The target was dTDP-4-dehydrorhamnose 3,5-epimerase from Bacteroidota.

Target sequence: MKFEPTDIAGLTVIHYQPFADARGGFVKTIHRESFEQEGLEWQFAESYFSISARDVIRGMHFQVPPHDHDKLVHVVKGSIIDVVLDIRNDAPTYGSWVATLLNDENRKALYIGKGLAHGFLSLEPDTIVEYHTTTQQHKACEGGVLWNSFGYEWPVAAPVLSERDKGFAAFSHAQTWFA

Starting minibinder: SEAERDRMEEKLARLLLDSMRRSIPPEIETVVEEEVEDSDDELIIVYRVRDADNLGGEPLQTLTFVFDKKDPRGQVTVVAQRDGKTKTSETNFN

Predicted starting complex, target first:
């Protein structure tokens, strides 16, 4: 697998190396040695996947200290636009975002470091997104940023969001998000 | 490869077209016109979504996808025009 930095420190694109033969395909998603060489965590405390209908938006999600975490995100089936927002108030890229296509054809993943908020738009029915996090879910540390409040124009006409995700506070440069 | 990139660009454009046109009432029968301009520097795909009962009129919606061949991130710009309003999105498709 190959690792590509982004303009946001702590956000890394991972290029998986799929193998295919007459039986189908195989994708190695976590490899200890490769992750260690790049300074990434490979010991995850929790893993889960979501199944999303077309035009679903989930986000923008994060956890704060002491239960902040790194998050590995990849698409098992389908397609998403994954959007990552820098909420580290002292970072030079505070308030900047990166939008990346992840799907079951390009076999790309995102390694999303602490202090970055994550969300996505599902582009296909029954899109399966798998997550690995370095800390477990901790409700008292869960936070969110309103999905349409930081300058990214989502390419969707009628998005579907949960009531929770619609209820997040709008992004503000004056607010401390990650503390 | 170049062929794999072209297929991914066309797939992304079609997926975004489908997402963006879902705001059109389903009782309206539509026809989608496609125009492609492919150059050394960029691929431009224009979709014009027309009312099937008024093909000579203005499109209900126009979607323009600009794929920048010179950007190593594989940036695509999506320009959506509807009812005199314009929205612009940017995404790295790599």
């Amino acid at each position: 697998m190959k690792f590509e930095p982004t303009d946001i420190a702590g956000l890394t694109v991972i290029h998986y190396q799929p193998f295919a033969d007459a039986r189908g395909g195989f994708v190695k998603t976590i490899h200890r040695e490769s992750f260690e060489q790049e300074g990434l965590e490979w010991q995850f405390a929790e893993s889960y996947f979501s199944i999303s209908a077309r035009d679903v938006i989930r986000g923008m999600h994060f956890q704060v200290p002491p239960h902040d975490h790194d998050k590995l995100v990849h698409v098992v089936k389908g397609s998403i636009i994954d959007v990552v927002l820098d909420i580290r108030n002292d970072a030079p890229t505070y308030g900047s975002w990166v939008a990346t296509l992840l799907n079951d054809e390009n076999r790309k993943a995102l390694y999303i470091g602490k202090g970055l908020a994550h969300g996505f738009l599902s582009l296909e029915p029954d899109t399966i997104v798998e997550y690995h996090t370095t800390t477990q879910q901790h409700k008292a540390c869960e936070g969110g940023v309103l999905w349409n409040s930081f300058g990214y124009e989502w390419p969707v006409a009628a998005p579907v969001l949960s009531e929770r995700d619609k209820g997040f506070a709008a992004f503000s440069h004056a607010q401390t998000w990650f503390a | 490869s170049e062929a794999e990139r072209d297929r991914m660009e066309e797939k992304l454009a079609r997926l975004l077209l489908d997402s963006m046109r879902r705001s059109i009432p389903p009782e309206i029968e539509t026809v989608v016109e496609e125009e492609v301009e492919d150059s050394d520097d960029e691929l431009i795909i224009v979709y014009r979504v027309r009312d099937a009962d008024n093909l000579g009129g203005e499109p209900l919606q126009t979607l323009t996808f600009v794929f920048d061949k010179k950007d190593p991130r594989g940036q695509v710009t999506v320009v959506a025009q509807r009812d005199g309003k314009t929205k612009t999105s940017e995404t790295n498709f790599n």

Every structure and binding outcome described here came from computation, not from experiment.

The first trial put L12Y, S19Q, T88N and N92T into the starting design, the initial template, and predicted affinity for the target fell sharply. On the binder's first helix, Leu12 had rested against target Leu101 and Ser19 had hydrogen-bonded to target Asp55. On its fifth strand, Thr88 had grazed target Glu153, while Asn92 had paired backbone to backbone with target Ala99 and Leu101. The variant could not be placed reliably on the target, and no single replacement could be blamed. The template stayed as it was.

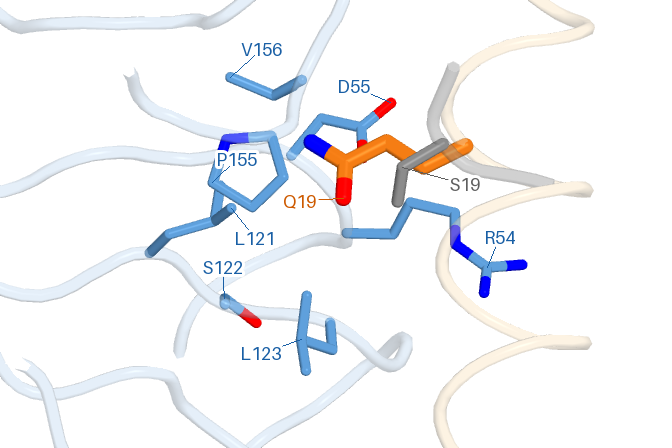
S19Q is overlaid on the template's pose near target Arg54, Asp55 and Leu123, with the old side chain gray, the new one orange and target residues blue. Only one of the repeated predictions is pictured each time, with dashes for its possible hydrogen bonds; only those that persist from model to model count as bonds in the text.

The modelled interface after T88Y was plausibly far less stable. Binder Thr88 had only brushed target Glu153, yet tyrosine here left the variant without a dependable binding position, and it was dropped. So faint a contact did not explain the loss, though a rigid aromatic ring may have been hard to accommodate on this stretch of strand.

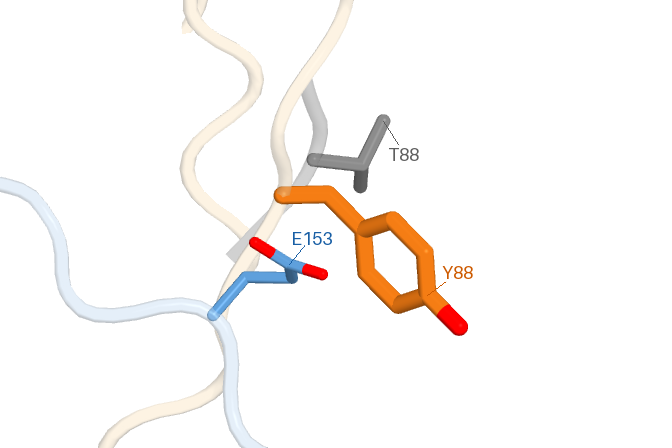
T88Y is shown beside target Glu153.

The verdict on L15H was reduced predicted binding. Leu15, on the binder's first helix, had lain against target Leu123 and Glu124. Histidine kept both neighbours and added a hydrogen bond to the glutamate. Elsewhere, binder Met8 lost target Asn103, and binder Met20 traded target Pro155 for Ala157. The new bond perhaps did not repay the cost of putting a polar ring against a hydrophobic side chain. Leucine stayed.

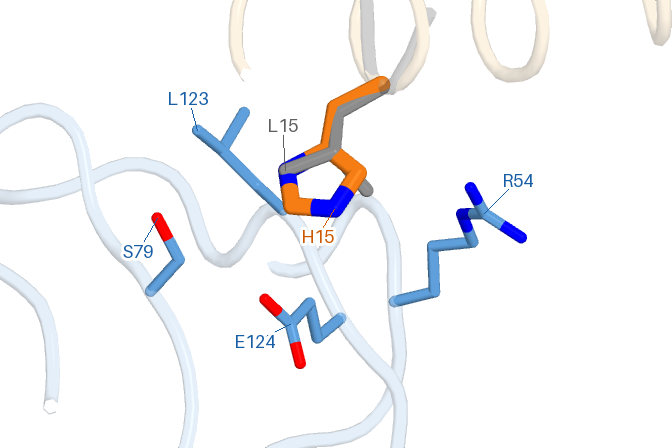
L15H is shown among target Arg54, Ser79, Leu123 and Glu124.

With E90K, predicted binding held steady. Glutamate and lysine at this position on the binder's fifth strand both merely skimmed target Trp97, Ala99 and Tyr152. That a full charge reversal mattered so little suggested that the target hardly sensed this charge, and the template was unchanged.

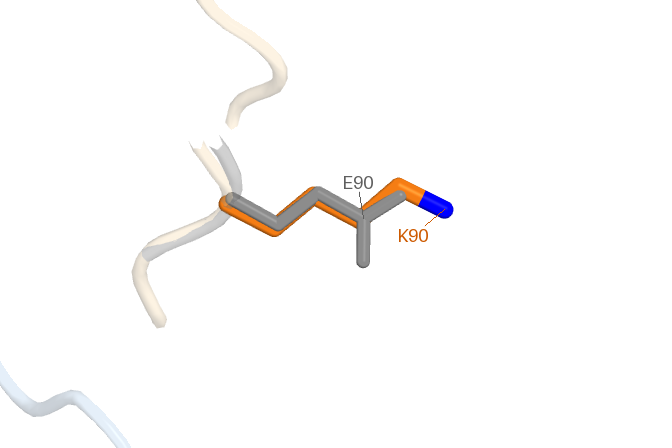
E90K is shown with no target residue close enough to be drawn.

When F93W went into the binder, predicted affinity held. Phe93, in the binder's terminal loop, had leaned on target Leu101, and tryptophan did the same. The larger ring found no new partner and was not carried forward.

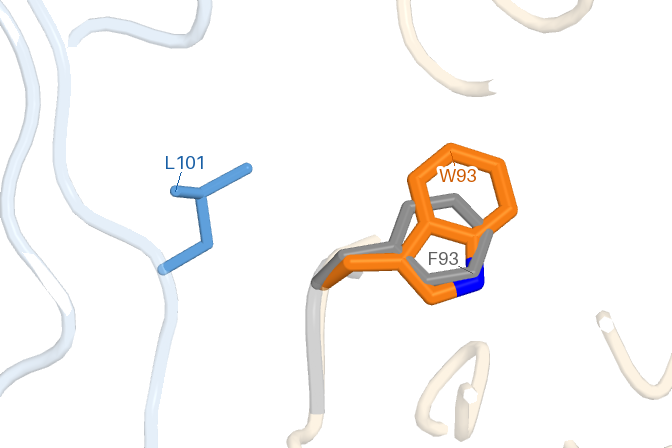
F93W is shown beside target Leu101.

The modelled interface after S19H, R22H, T91W and N92I was plausibly much less stable. In the template, binder Ser19 and Arg22 had held target Asp55 through a hydrogen bond and a salt bridge respectively, with the arginine also lying against target Arg54. Binder Thr91 had touched target Ile81 and Thr100, next to the backbone pairing made by binder Asn92. No trustworthy arrangement of the new complex emerged. A lost grip on the aspartate or crowding along the strand could each have contributed, but the trial could not separate them, and all four replacements were discarded.

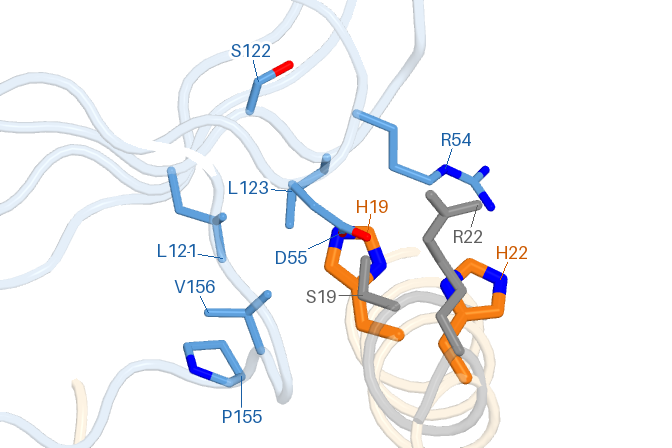
S19H and R22H are shown near target Arg54, Asp55, Leu123 and Pro155.

The verdict on L12Y, E90W, N92D and F93L was essentially unchanged predicted binding. Binder Tyr12 reached beyond target Leu101 to Ile81 and Leu123, and binder Trp90 settled against target Trp97. Binder Asp92 kept the backbone pairing but lost asparagine's side-chain hydrogen bond to target Ala99, while binder Leu93 stayed on target Leu101 and bonded through its backbone to target Lys108. Elsewhere, binder Met20 gained target Ala157, but binder Ser89 let go of target Glu153 and Pro155. Gains and losses may have cancelled, and the template stood. L12Y, part of the first trial, was thus tolerable in at least this company.

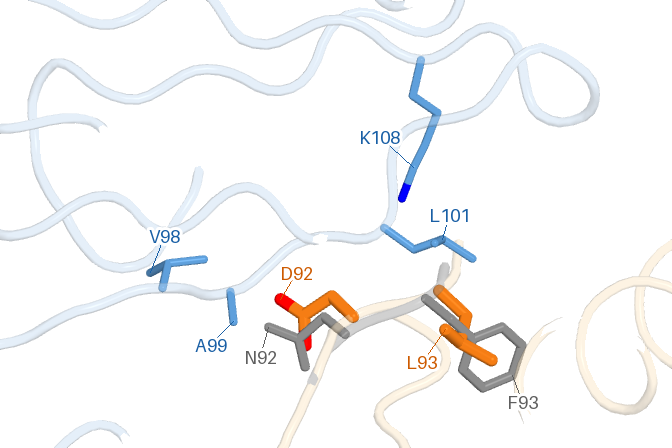
N92D and F93L are shown with target Val98, Ala99, Leu101 and Lys108.

With S23E, predicted binding weakened. Ser23, on the binder's first helix, had scarcely reached target Ala157, whereas glutamate pressed against it. Binder Phe93 also gained a backbone hydrogen bond to target Lys108. The added contact did not help, possibly because a carboxylate beside a nonpolar residue gives up water without gaining a countercharge. Serine was retained.

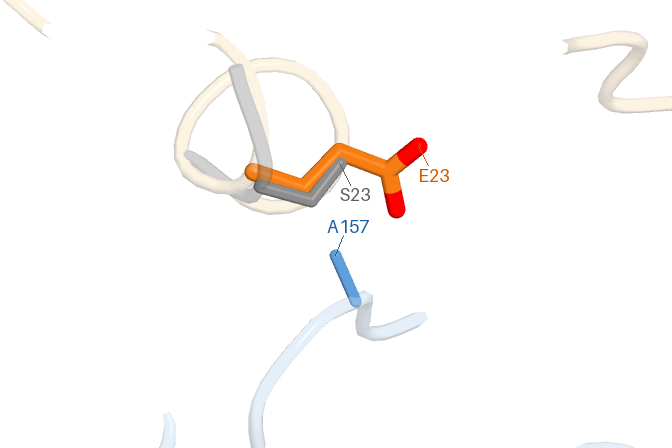
S23E is shown beside target Ala157.

When M20F went into the binder, predicted affinity rose. Met20, on the binder's first helix, had covered Pro155 and Val156 in a target loop, and phenylalanine extended that cover to target Ala157. A flat, hydrophobic ring probably suited this nonpolar patch, and it had less flexibility to lose on binding than methionine. Binder Lys11 also gained a salt bridge to target Asp104, and the backbone of binder Thr88 bonded to target Glu153. This variant became the template.

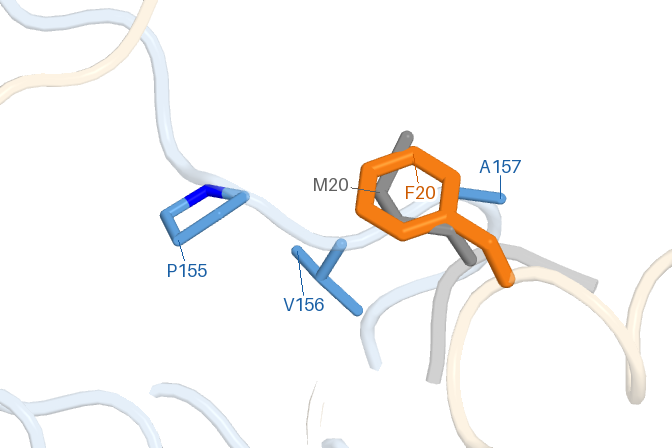
M20F is shown with target Pro155, Val156 and Ala157.

The modelled interface after K11G was plausibly far less stable. From the first helix, binder Lys11 had formed salt bridges with an acidic cluster on the target, Asp104, Glu105 and Glu124. Glycine made no lasting contact. Binder Met8 also lost target Glu105, binder Leu15 lost target Leu123, and binder Lys87 lost its bond to the backbone of target Trp154. New contacts from binder Ser89 and Thr91 to target Glu153 and Tyr152 did not compensate. The missing charge was the likeliest cause, perhaps compounded by glycine's tendency to loosen helices, and lysine stayed.

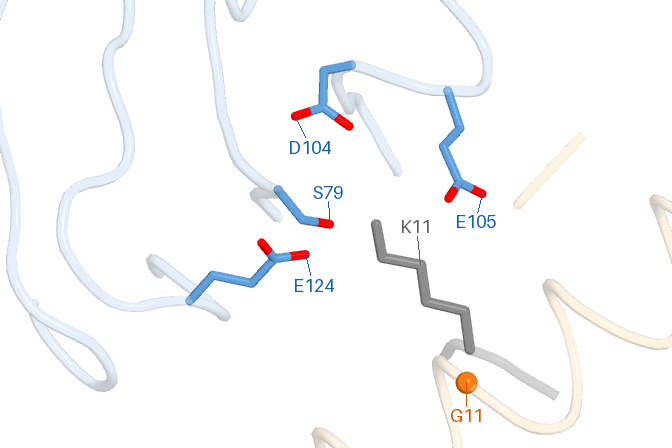
K11G is shown among target Ser79, Asp104, Glu105 and Glu124.

The verdict on T91I was improved predicted binding. In this template, Thr91 on the binder's fifth strand had sat against target Ile81, Thr100 and Leu101. Isoleucine gave up the threonine contact but kept the hydrophobic partners, and neighbouring binder Glu90 gained a backbone hydrogen bond to target Tyr152. Both side chains branch at the beta carbon, which suits a strand, so the benefit probably came from exchanging a hydroxyl for hydrocarbon in greasy surroundings. T91I joined M20F in the template.

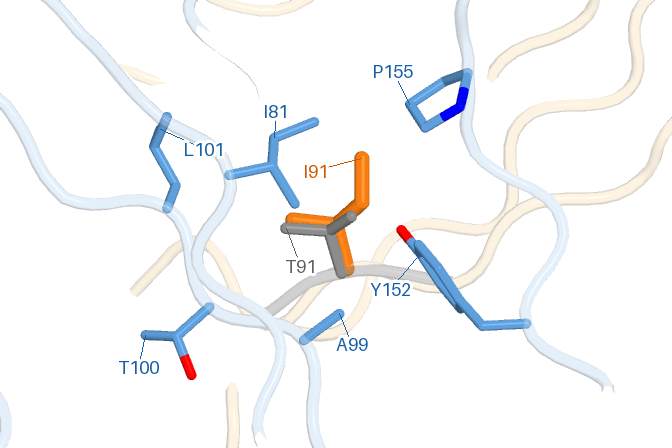
T91I is shown with target Ile81, Thr100, Leu101 and Tyr152.

With D6R, R82Y, E90K and F93L, predicted binding improved. Binder position 6, on the first helix, made no sustained target contact before or after. Arg82, on the binder's fourth strand, had made none either, but tyrosine there reached target Ala157. Binder Lys90 kept the backbone bond to target Tyr152 while losing glutamate's contact with target Trp97. Binder Leu93 gave up phenylalanine's contact with target Leu101 and gained a backbone bond to target Lys108, and binder Lys11 lost its bridge to target Asp104. The tyrosine offered a tempting explanation, but no variant isolated it, so the credit belonged to the group. All four replacements entered the template.

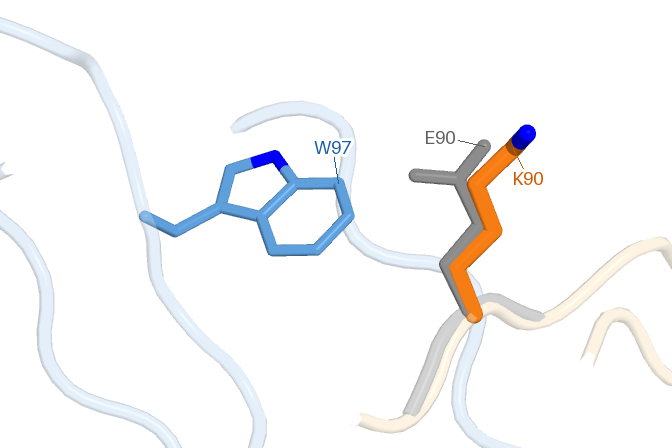
E90K is shown beside target Trp97.

When R73K went into the binder, predicted affinity held. Arginine in this binder loop had formed a salt bridge with target Asp7, and lysine preserved it. Either positive side chain appeared to serve, and the template kept arginine.

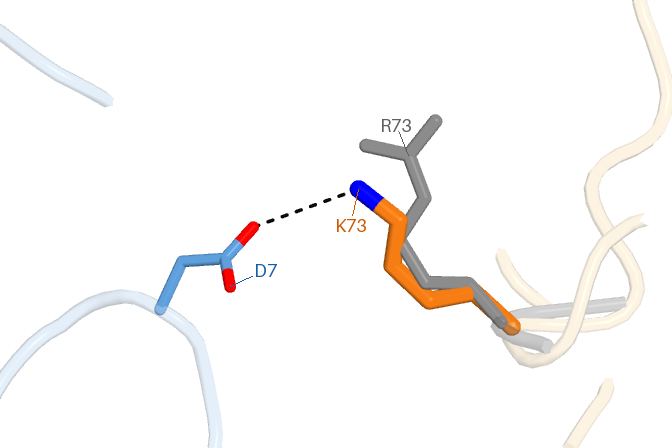
R73K is shown beside target Asp7.

The modelled interface after M8F, L16W, Y82M and T88K was plausibly less stable. On the first helix, binder Met8 had stretched across target Leu101, Asn103, Glu105 and Asn106, whereas phenylalanine touched only the leucine. Binder Trp16 added target Ile81 and Leu123 to the existing Pro155 contact, binder Met82 still met target Ala157, and binder Lys88 kept the backbone bond to target Glu153. Binder Val78, Ile91 and Leu93 also gained contacts. However, binder Lys11 lost its bridge to target Glu124 and its close fit against target Glu105, and binder Leu15 lost target Leu123. The larger rings may have unseated the helix, although neither was tested alone. The variant was set aside.

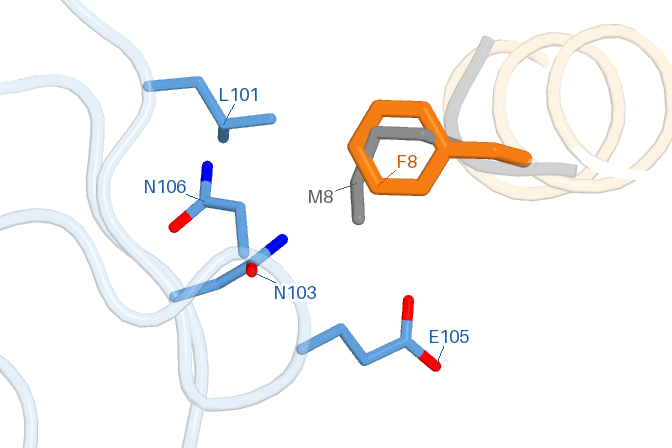
M8F is shown with target Leu101, Asn103, Glu105 and Asn106.

The verdict on T88N was unchanged predicted binding. Binder position 88 bonded to target Glu153 through its backbone, which asparagine supplied as well as threonine, and the template kept threonine. With L12Y also tolerated earlier, suspicion for the first trial's loss shifted toward S19Q, N92T or the combination, though the differing backgrounds left this uncertain.

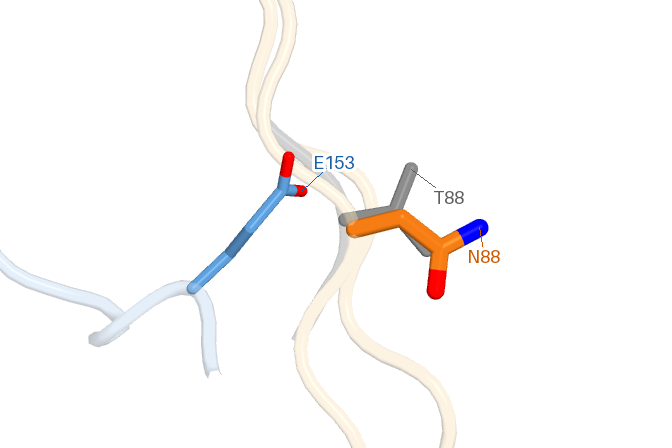
T88N is shown beside target Glu153.

The best design overall carried D6R, M20F, R82Y, E90K, T91I and F93L. Its interface was modelled with confidence, and it was predicted to bind far better than the start.

Final sequence: SEAERRRMEEKLARLLLDSFRRSIPPEIETVVEEEVEDSDDELIIVYRVRDADNLGGEPLQTLTFVFDKKDPRGQVTVVAQYDGKTKTSKINLN

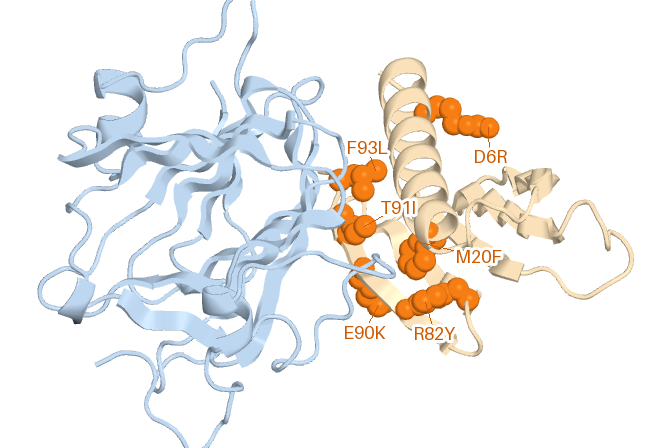
The whole final complex is shown with the target pale blue, the binder pale orange and the side chains that differ from the start as orange spheres.

The predictions favored a binder that held this target with its first helix and fifth strand together. On the helix, they favored lysine at position 11 facing target Glu105 and Glu124, leucine over histidine at 15 against target Leu123, and phenylalanine at 20 over target Pro155, Val156 and Ala157. Flexible binder Met8 also seemed worth keeping, as did binder Ser19 and Arg22 as partners for target Asp55, although these were only changed in groups. On the strand, the predictions favored hydrophobic isoleucine at 91 against target Ile81 and Leu101, flanked by backbone hydrogen bonds from binder positions 88, 90 and 92. Binder positions 90 and 93 accepted varied side chains, and 73 took arginine or lysine. The changes to avoid, by these predictions, were glycine at binder position 11, glutamate at 23, tyrosine at 88 and, less certainly, extra bulk at 8 and 16 together.